The target was a DUF507 domain-containing protein from Candidatus Moranbacteria.

Target sequence: MNNQTQLQQTLIDELGLSTLPPEKQEELLVKMTEVVLKRIFVETMEKLSEADQEEYSKMIDANAAPEEVEKFLTEKIANYDEMVKKVVEDFKNSLKQSE

Starting minibinder sequence: SRRARIRRIMRKIRRKYGRRARSREGRELLIRVLVALLMGGEDAIETVGRAPFIEAFLLAVAATPDDDEQ

Structure prediction before any mutation:
Amino acid sequence: MNNQTQLQQTLIDELGLSTLPPEKQEELLVKMTEVVLKRIFVETMEKLSEADQEEYSKMIDANAAPEEVEKFLTEKIANYDEMVKKVVEDFKNSLKQSE
Amino acid sequence: SRRARIRRIMRKIRRKYGRRARSREGRELLIRVLVALLMGGEDAIETVGRAPFIEAFLLAVAATPDDDEQ
């Protein structure tokens, strides 16, 4: 059955990173995560009203738990999961087109 | 402007979560979420858990370079 390590290695192989040292492989995966999740973040903020952006900012100041943040975002962005899936799909397609 | 507000929010996240984002645990979470999103199916977010996904979201923002922040 598939597990995290096997899927991670398959992804590394598909990205053409297998010849790099393990530390460099991990660094590149982290950077890829940063790109895709930051894009999701920006899209999320763009869908919030100015008032909701201010409320989100206050939640960060107050150290709101991830569960509270998730509830807020899904309440305010009705198509949130769909938006996330679209950003991920676009990112995956860009990887297949890259040189 | 909206862009400026978004950047200010990102700076707050960097201050609050930067240390965690650079930790071993934070980096492992980021990779786990990436693998789930790219290799997983429709239920990738639920497989990771919605709270860990939001945490990874914040950590990814926090991991960006901070040109002007101390």

All structures and outcomes described here were computed predictions, and none was checked by experiment.

## Mutant 1: position 58

The first mutant had isoleucine in place of Leu58, a residue in binder helix 4 that only grazed the target's Tyr56 and Ile60. Predicted affinity increased over the starting design, and this mutant became the reference, the design to build on and compare against. The new side chain rested against target Ile60, so branching closer to the backbone probably improved the local fit.

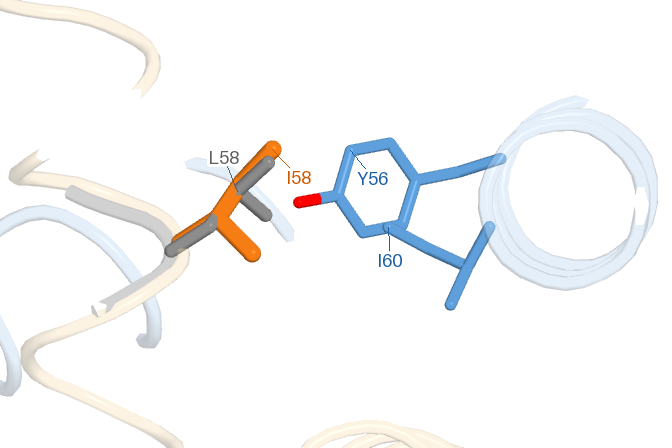
Isoleucine in place of Leu58 near target Tyr56 and Ile60, with the old side chain gray, the new one orange and target residues blue. The close-ups each come from a single predicted structure, whose polar contacts are dashed; the text counts only contacts that most of the models share.

## Mutant 2: positions 6, 8 and 9

Binder helix 1 received leucine in place of Ile6, leucine in place of Arg8 and threonine in place of Ile9. On the target, Ile6 had touched Met45, Arg8 had paired with Glu54, and Ile9 had met Gln53, Tyr56 and Ser57. Predicted affinity was essentially unchanged, and the reference stayed. Leu6 added target Phe41, the salt bridge disappeared, and Thr9 kept only Tyr56. Gains and losses may have cancelled.

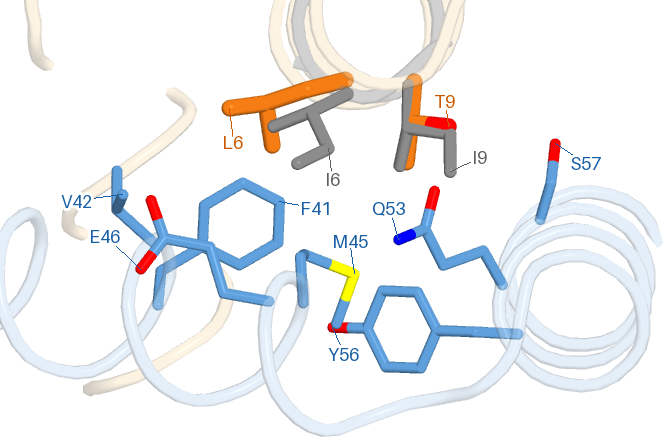
Threonine in place of Ile9 and leucine in place of Ile6, near target Phe41, Met45 and Tyr56.

## Mutant 3: position 34

Valine went in place of Leu34, which lay in binder helix 2 against target Leu29, Met32 and Thr33. Predicted affinity held steady, and the substitution was not kept. Valine retained Thr33 and met target Val36 and Leu37, apparently trading one hydrophobic patch for another.

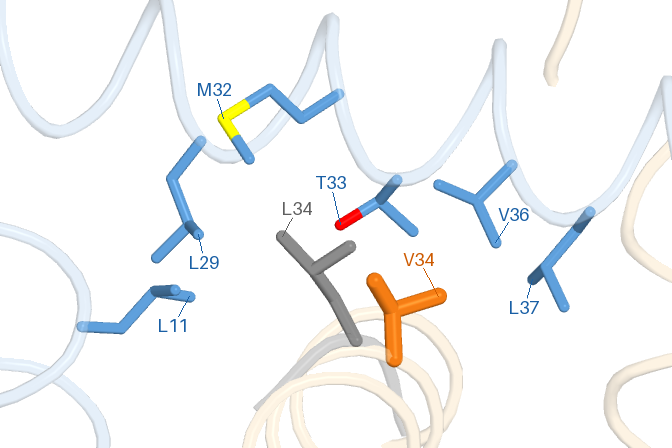
Valine in place of Leu34, among target Leu29, Met32, Thr33, Val36 and Leu37.

## Mutant 4: positions 50 and 67

This mutant carried leucine in place of Arg50 and glutamate in place of Asp67. Arg50, in helix 4, had formed salt bridges with target Glu70 and Asp81, and the loop residue Asp67 had paired with target Lys38. Predicted affinity decreased, so both were dropped. Leu50 touched target Glu70 and Tyr80, while Glu67 had no lasting partner. The lost charge pairs were a likely cause, though their contributions could not be separated.

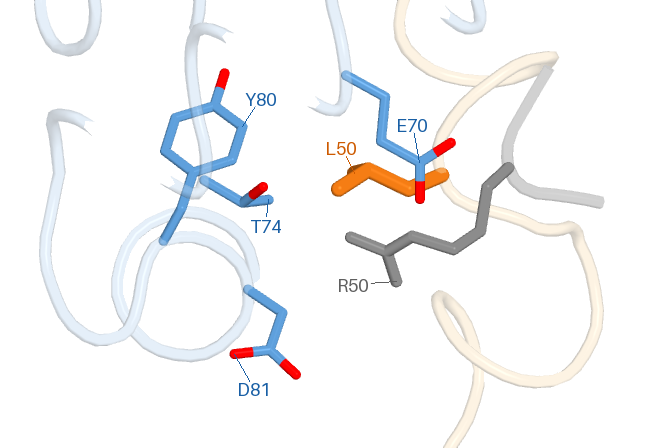
Leucine in place of Arg50, near target Glu70, Tyr80 and Asp81.

## Mutant 5: position 2

Alanine was put in place of Arg2, which hydrogen-bonded to the target backbone at Glu46 and Leu48. With no clear change in predicted affinity, the reference stood. Alanine made no stable contact, suggesting that these bonds added little, perhaps because water could satisfy the same backbone groups.

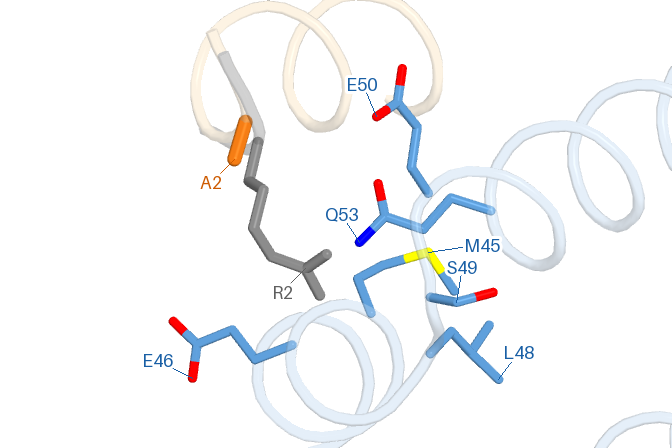
Alanine in place of Arg2, near target Glu46 and Leu48.

## Mutant 6: positions 50 and 58

Leucine in place of Arg50 was combined with arginine in place of Ile58. Arg50 had bridged target Glu70 and Asp81, and Ile58 had leaned on target Ile60. The pair decreased predicted affinity and was discarded. Leu50 still touched Glu70 but offered no charge, and Arg58 exchanged its hydrophobic contact for a hydrogen bond to the backbone of target Ala64. Either loss could have been responsible.

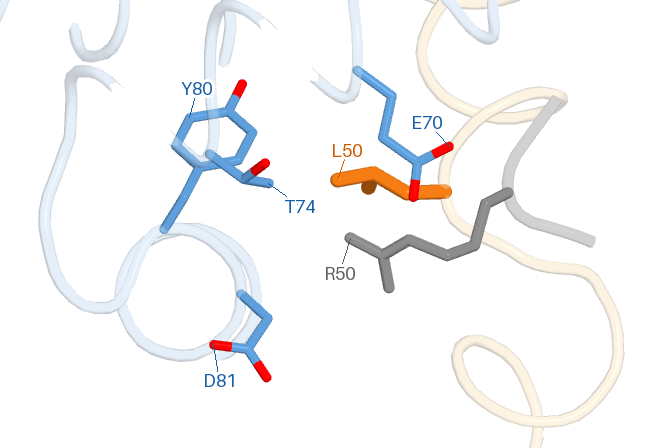
Leucine in place of Arg50, beside target Glu70, Thr74, Tyr80 and Asp81.

## Mutant 7: positions 13 and 26

Next came leucine in place of Ile13, which touched target Phe41 and Ile60, and alanine in place of Gly26, which had no regular target partner. Predicted affinity increased, making this the reference.

Leu13 kept the same partners and Ala26 gained none, so these contacts did not explain the result. Elsewhere, binder Ile9 reached target Met45 and binder Val33 reached target Leu37, although binder Ile58 lost its contact with Ile60. Leucine and alanine favor helices more than the residues they replaced, which may have helped.

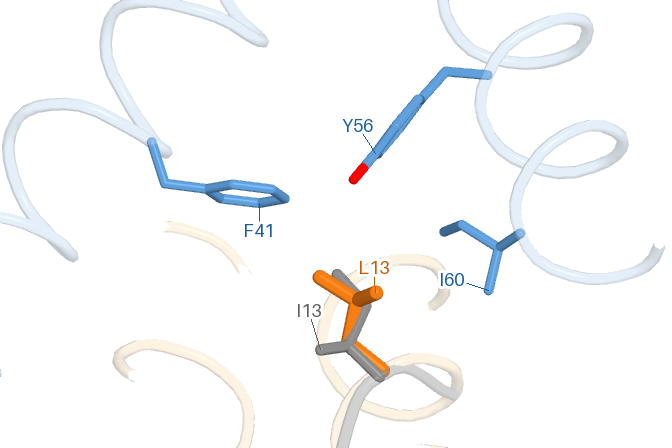
Leucine in place of Ile13, near target Phe41, Tyr56 and Ile60.

## Mutant 8: position 2

Isoleucine was tried in place of Arg2, still bonded to the backbone of target Glu46 and Leu48. Predicted affinity stayed about level, and the reference was retained. Like alanine, isoleucine found no steady partner, strengthening the inference that this position contributed little.

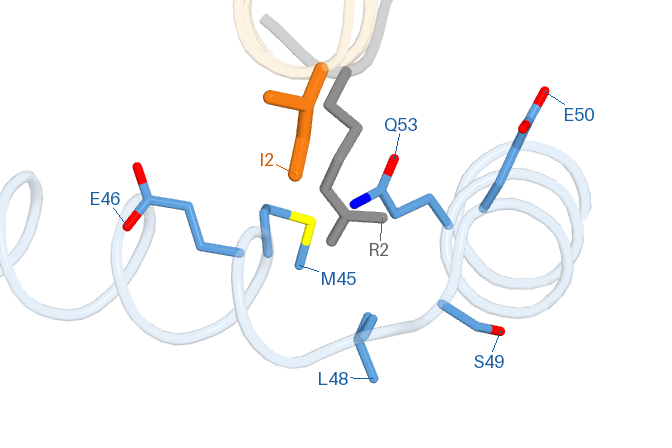
Isoleucine in place of Arg2, near target Glu46 and Leu48.

## Mutant 9: positions 30, 32 and 57

The substitutions were isoleucine in place of Leu30, tryptophan in place of Arg32 and tyrosine in place of Phe57. Leu30 had touched target Thr33 and made a backbone hydrogen bond to it, Arg32 had met target Gln4, and Phe57 had sat among target Leu37, Ile40, Phe41, Thr44 and Leu73. Predicted affinity decreased sharply, and none was kept.

Ile30 lost the hydrogen bond, Trp32 gained a backbone bond to Gln4, and Tyr57 retained only Leu37 and Phe41. A hydroxyl on a rigid ring may have fitted that largely hydrophobic site poorly, or the other substitutions may have disturbed helix 2.

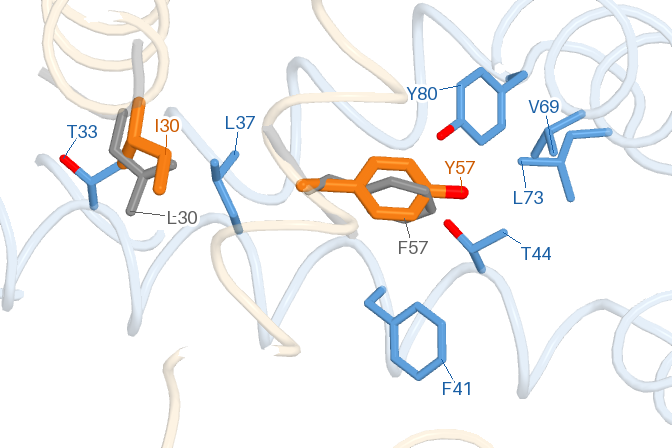
Tyrosine in place of Phe57 and isoleucine in place of Leu30, near target Thr33, Leu37 and Phe41.

## Mutant 10: position 28

Glutamine went in place of Glu28, a helix 2 residue without a persistent target contact. Predicted affinity was much the same, leaving the reference in place. Gln28 only brushed target Glu26, so the charge here probably mattered little.

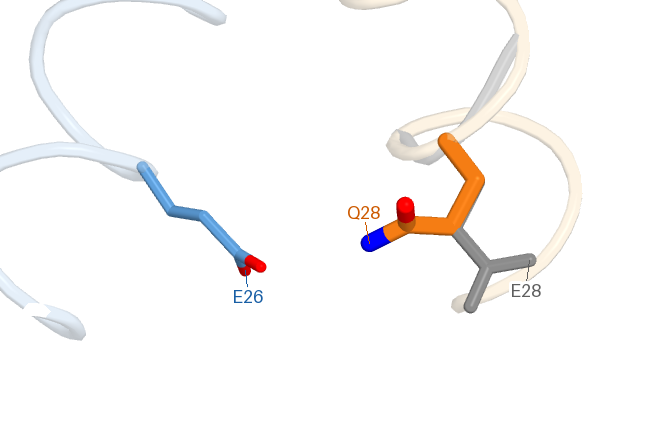
Glutamine in place of Glu28, beside target Glu26.

## Mutant 11: positions 8, 34 and 55

This mutant had aspartate in place of Arg8, alanine in place of Leu34 and lysine in place of Glu55. Arg8 had paired with target Glu54, Leu34 had contacted target Leu11, Leu29, Met32 and Thr33, and Glu55 had touched target Pro66. A decrease in predicted affinity ruled the set out.

Asp8 lost the salt bridge, Ala34 reached only Thr33, and Lys55 stayed on Pro66. Since losing that bridge had been tolerated in mutant 2, a plausible cause was that alanine, unlike valine, was too small to find replacement contacts. The charge reversals may also have contributed.

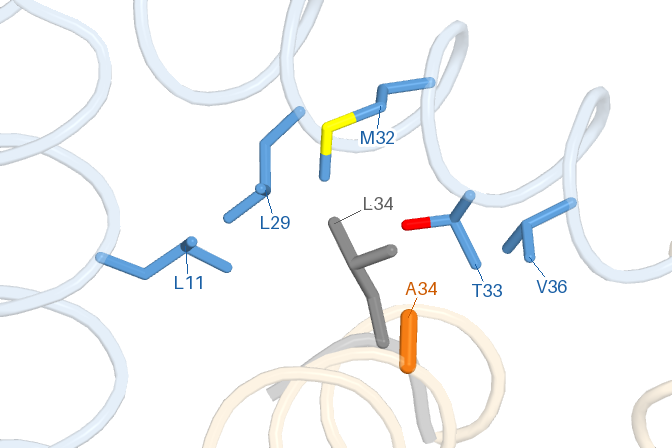
Alanine in place of Leu34, among target Leu11, Leu29, Met32 and Thr33.

## Mutant 12: positions 14, 35 and 50

Aspartate in place of Arg14 came with methionine in place of Val35 and lysine in place of Arg50. Arg14 had lain near the like charge of target Lys38, Val35 had touched target Gln4, Leu7 and Gln8, and Arg50 had bridged target Glu70 and Asp81. The decrease in predicted affinity was large, and the reference remained.

Asp14 formed no pair with Lys38, Met35 added target Leu11, and Lys50 held only Glu70. Lysine may have been unable to span both acids as arginine's broad tip did, though crowding by methionine was also possible.

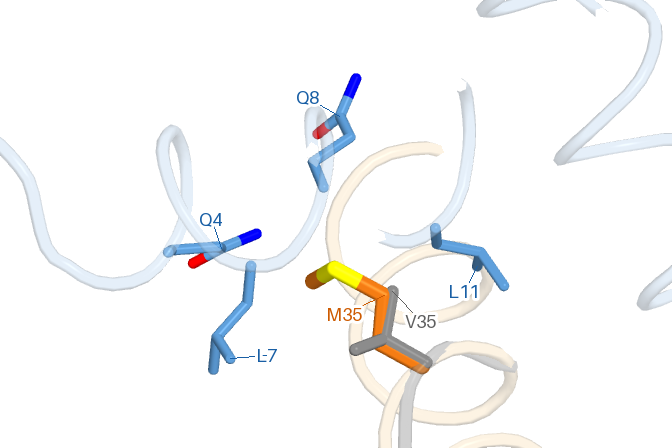
Methionine in place of Val35, near target Gln4, Leu7, Gln8 and Leu11.

## Mutant 13: position 52

Alanine was put in place of Pro52, which made no consistent target contact from helix 4. Predicted affinity hardly moved, and proline stayed. Alanine did not engage the target either, as expected of a position outside the interface.

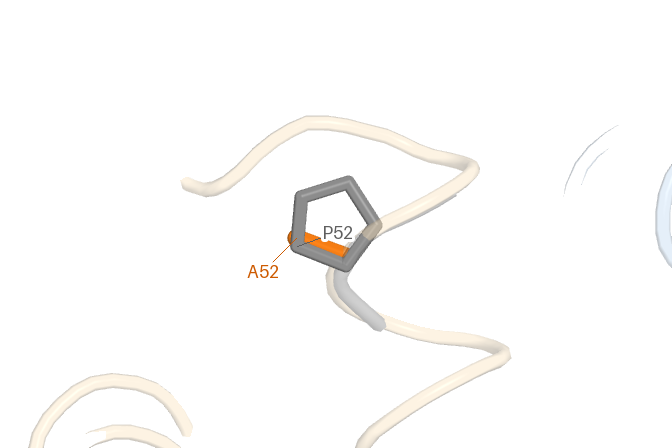
Alanine in place of Pro52, with no target residue close enough to be drawn.

## Mutant 14: positions 27, 42 and 57

The binder received serine in place of Arg27, aspartate in place of Glu42 and threonine in place of Phe57. Arg27 had rested on target Val30, Glu42 had skimmed target Lys85, and Phe57 had occupied the site around target Leu37, Ile40 and Phe41. Predicted affinity increased, and all three entered the reference.

Ser27 only grazed Val30, Asp42 had no stable partner, and Thr57 just reached Leu37 and Ile40, so their own contacts did not account for the gain. However, binder Ile45, Ala51 and Phe53 picked up target Asp81, Pro66 and Leu37, respectively. The smaller side chains may have let the binder settle differently, but none could be credited alone.

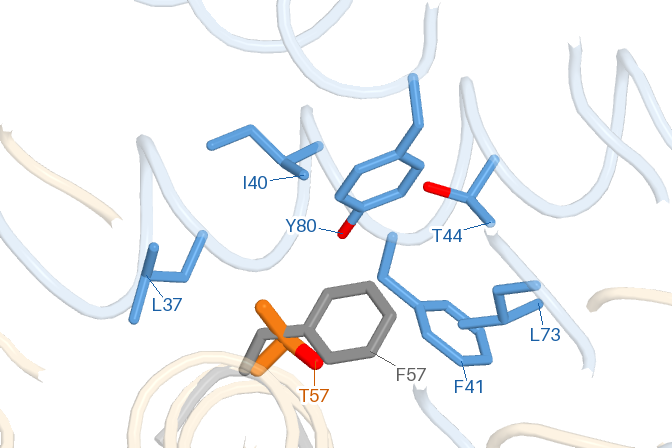
Threonine in place of Phe57, among target Leu37, Ile40, Phe41, Thr44 and Leu73.

## Mutant 15: positions 27 and 57

Arginine returned in place of Ser27, alongside glutamine in place of Thr57. Ser27 had lightly touched target Val30, and Thr57 target Leu37 and Ile40. Predicted affinity remained comparable, so neither was adopted. Arg27 lay against Val30 again, while Gln57 met target Phe41 and hydrogen-bonded to target Tyr80. Losses may have offset these additions, as binder Ile54 left Tyr80 and binder Val61 left target Lys38.

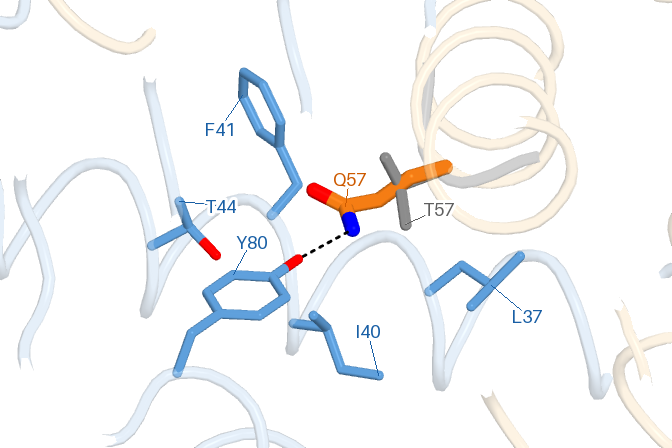
Glutamine in place of Thr57, near target Leu37, Ile40, Phe41 and Tyr80.

## Mutant 16: positions 31 and 56

Threonine in place of Ile31 was paired with isoleucine in place of Ala56. Ile31 had nestled among target Gln8, Glu26, Leu29 and Val30, whereas Ala56 had scarcely reached target Leu37. Predicted affinity decreased steeply, and the mutant was set aside. Ile56 made fuller contact with Leu37, but Thr31 only brushed Gln8 and Val30. A smaller, polar residue probably left that site underfilled, although the added bulk at position 56 could also have interfered.

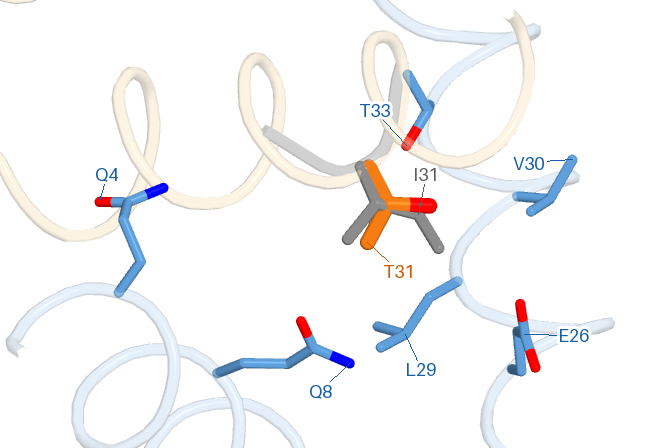
Threonine in place of Ile31, among target Gln8, Glu26, Leu29 and Val30.

## The final design

Mutant 14 was the best overall, with a large increase in predicted affinity over the start. It carried leucine in place of Ile13, alanine in place of Gly26, serine in place of Arg27, aspartate in place of Glu42, threonine in place of Phe57 and isoleucine in place of Leu58.

Final sequence: SRRARIRRIMRKLRRKYGRRARSREASELLIRVLVALLMGGDDAIETVGRAPFIEATILAVAATPDDDEQ

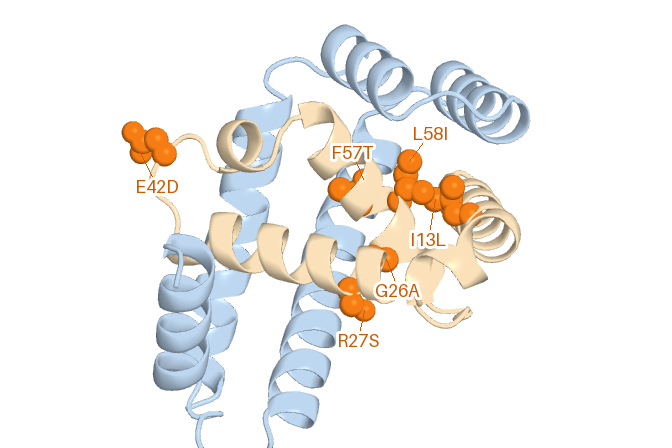
The whole final complex, with the target pale blue, the binder pale orange and side chains that differ from the start as orange spheres.

The predictions favored a hydrophobic face on binder helix 2, where Leu30, Ile31, Leu34, Val35, Leu38 and Met39 covered the target around Leu7, Leu11, Leu29 and Thr33. Valine also served at position 34. In helix 1, the favored design set Met10 and Leu13 against target Phe41, with Arg5 and Lys12 pairing with target acids, although of these only position 13 was varied. In helix 4, the predictions favored isoleucine at 58 and arginine at 50, between target Glu70 and Asp81. Position 57 needed no aromatic ring, and positions 2, 28 and 52 tolerated the substitutions tried.

The changes to avoid, by these predictions, were a small polar residue at binder position 31, alanine at 34, tyrosine at 57 and a replacement for Arg50 that gave up target Asp81. Each was tested only alongside other substitutions, so these cautions remained inferences, best supported at position 50, where every replacement accompanied a decrease in predicted affinity.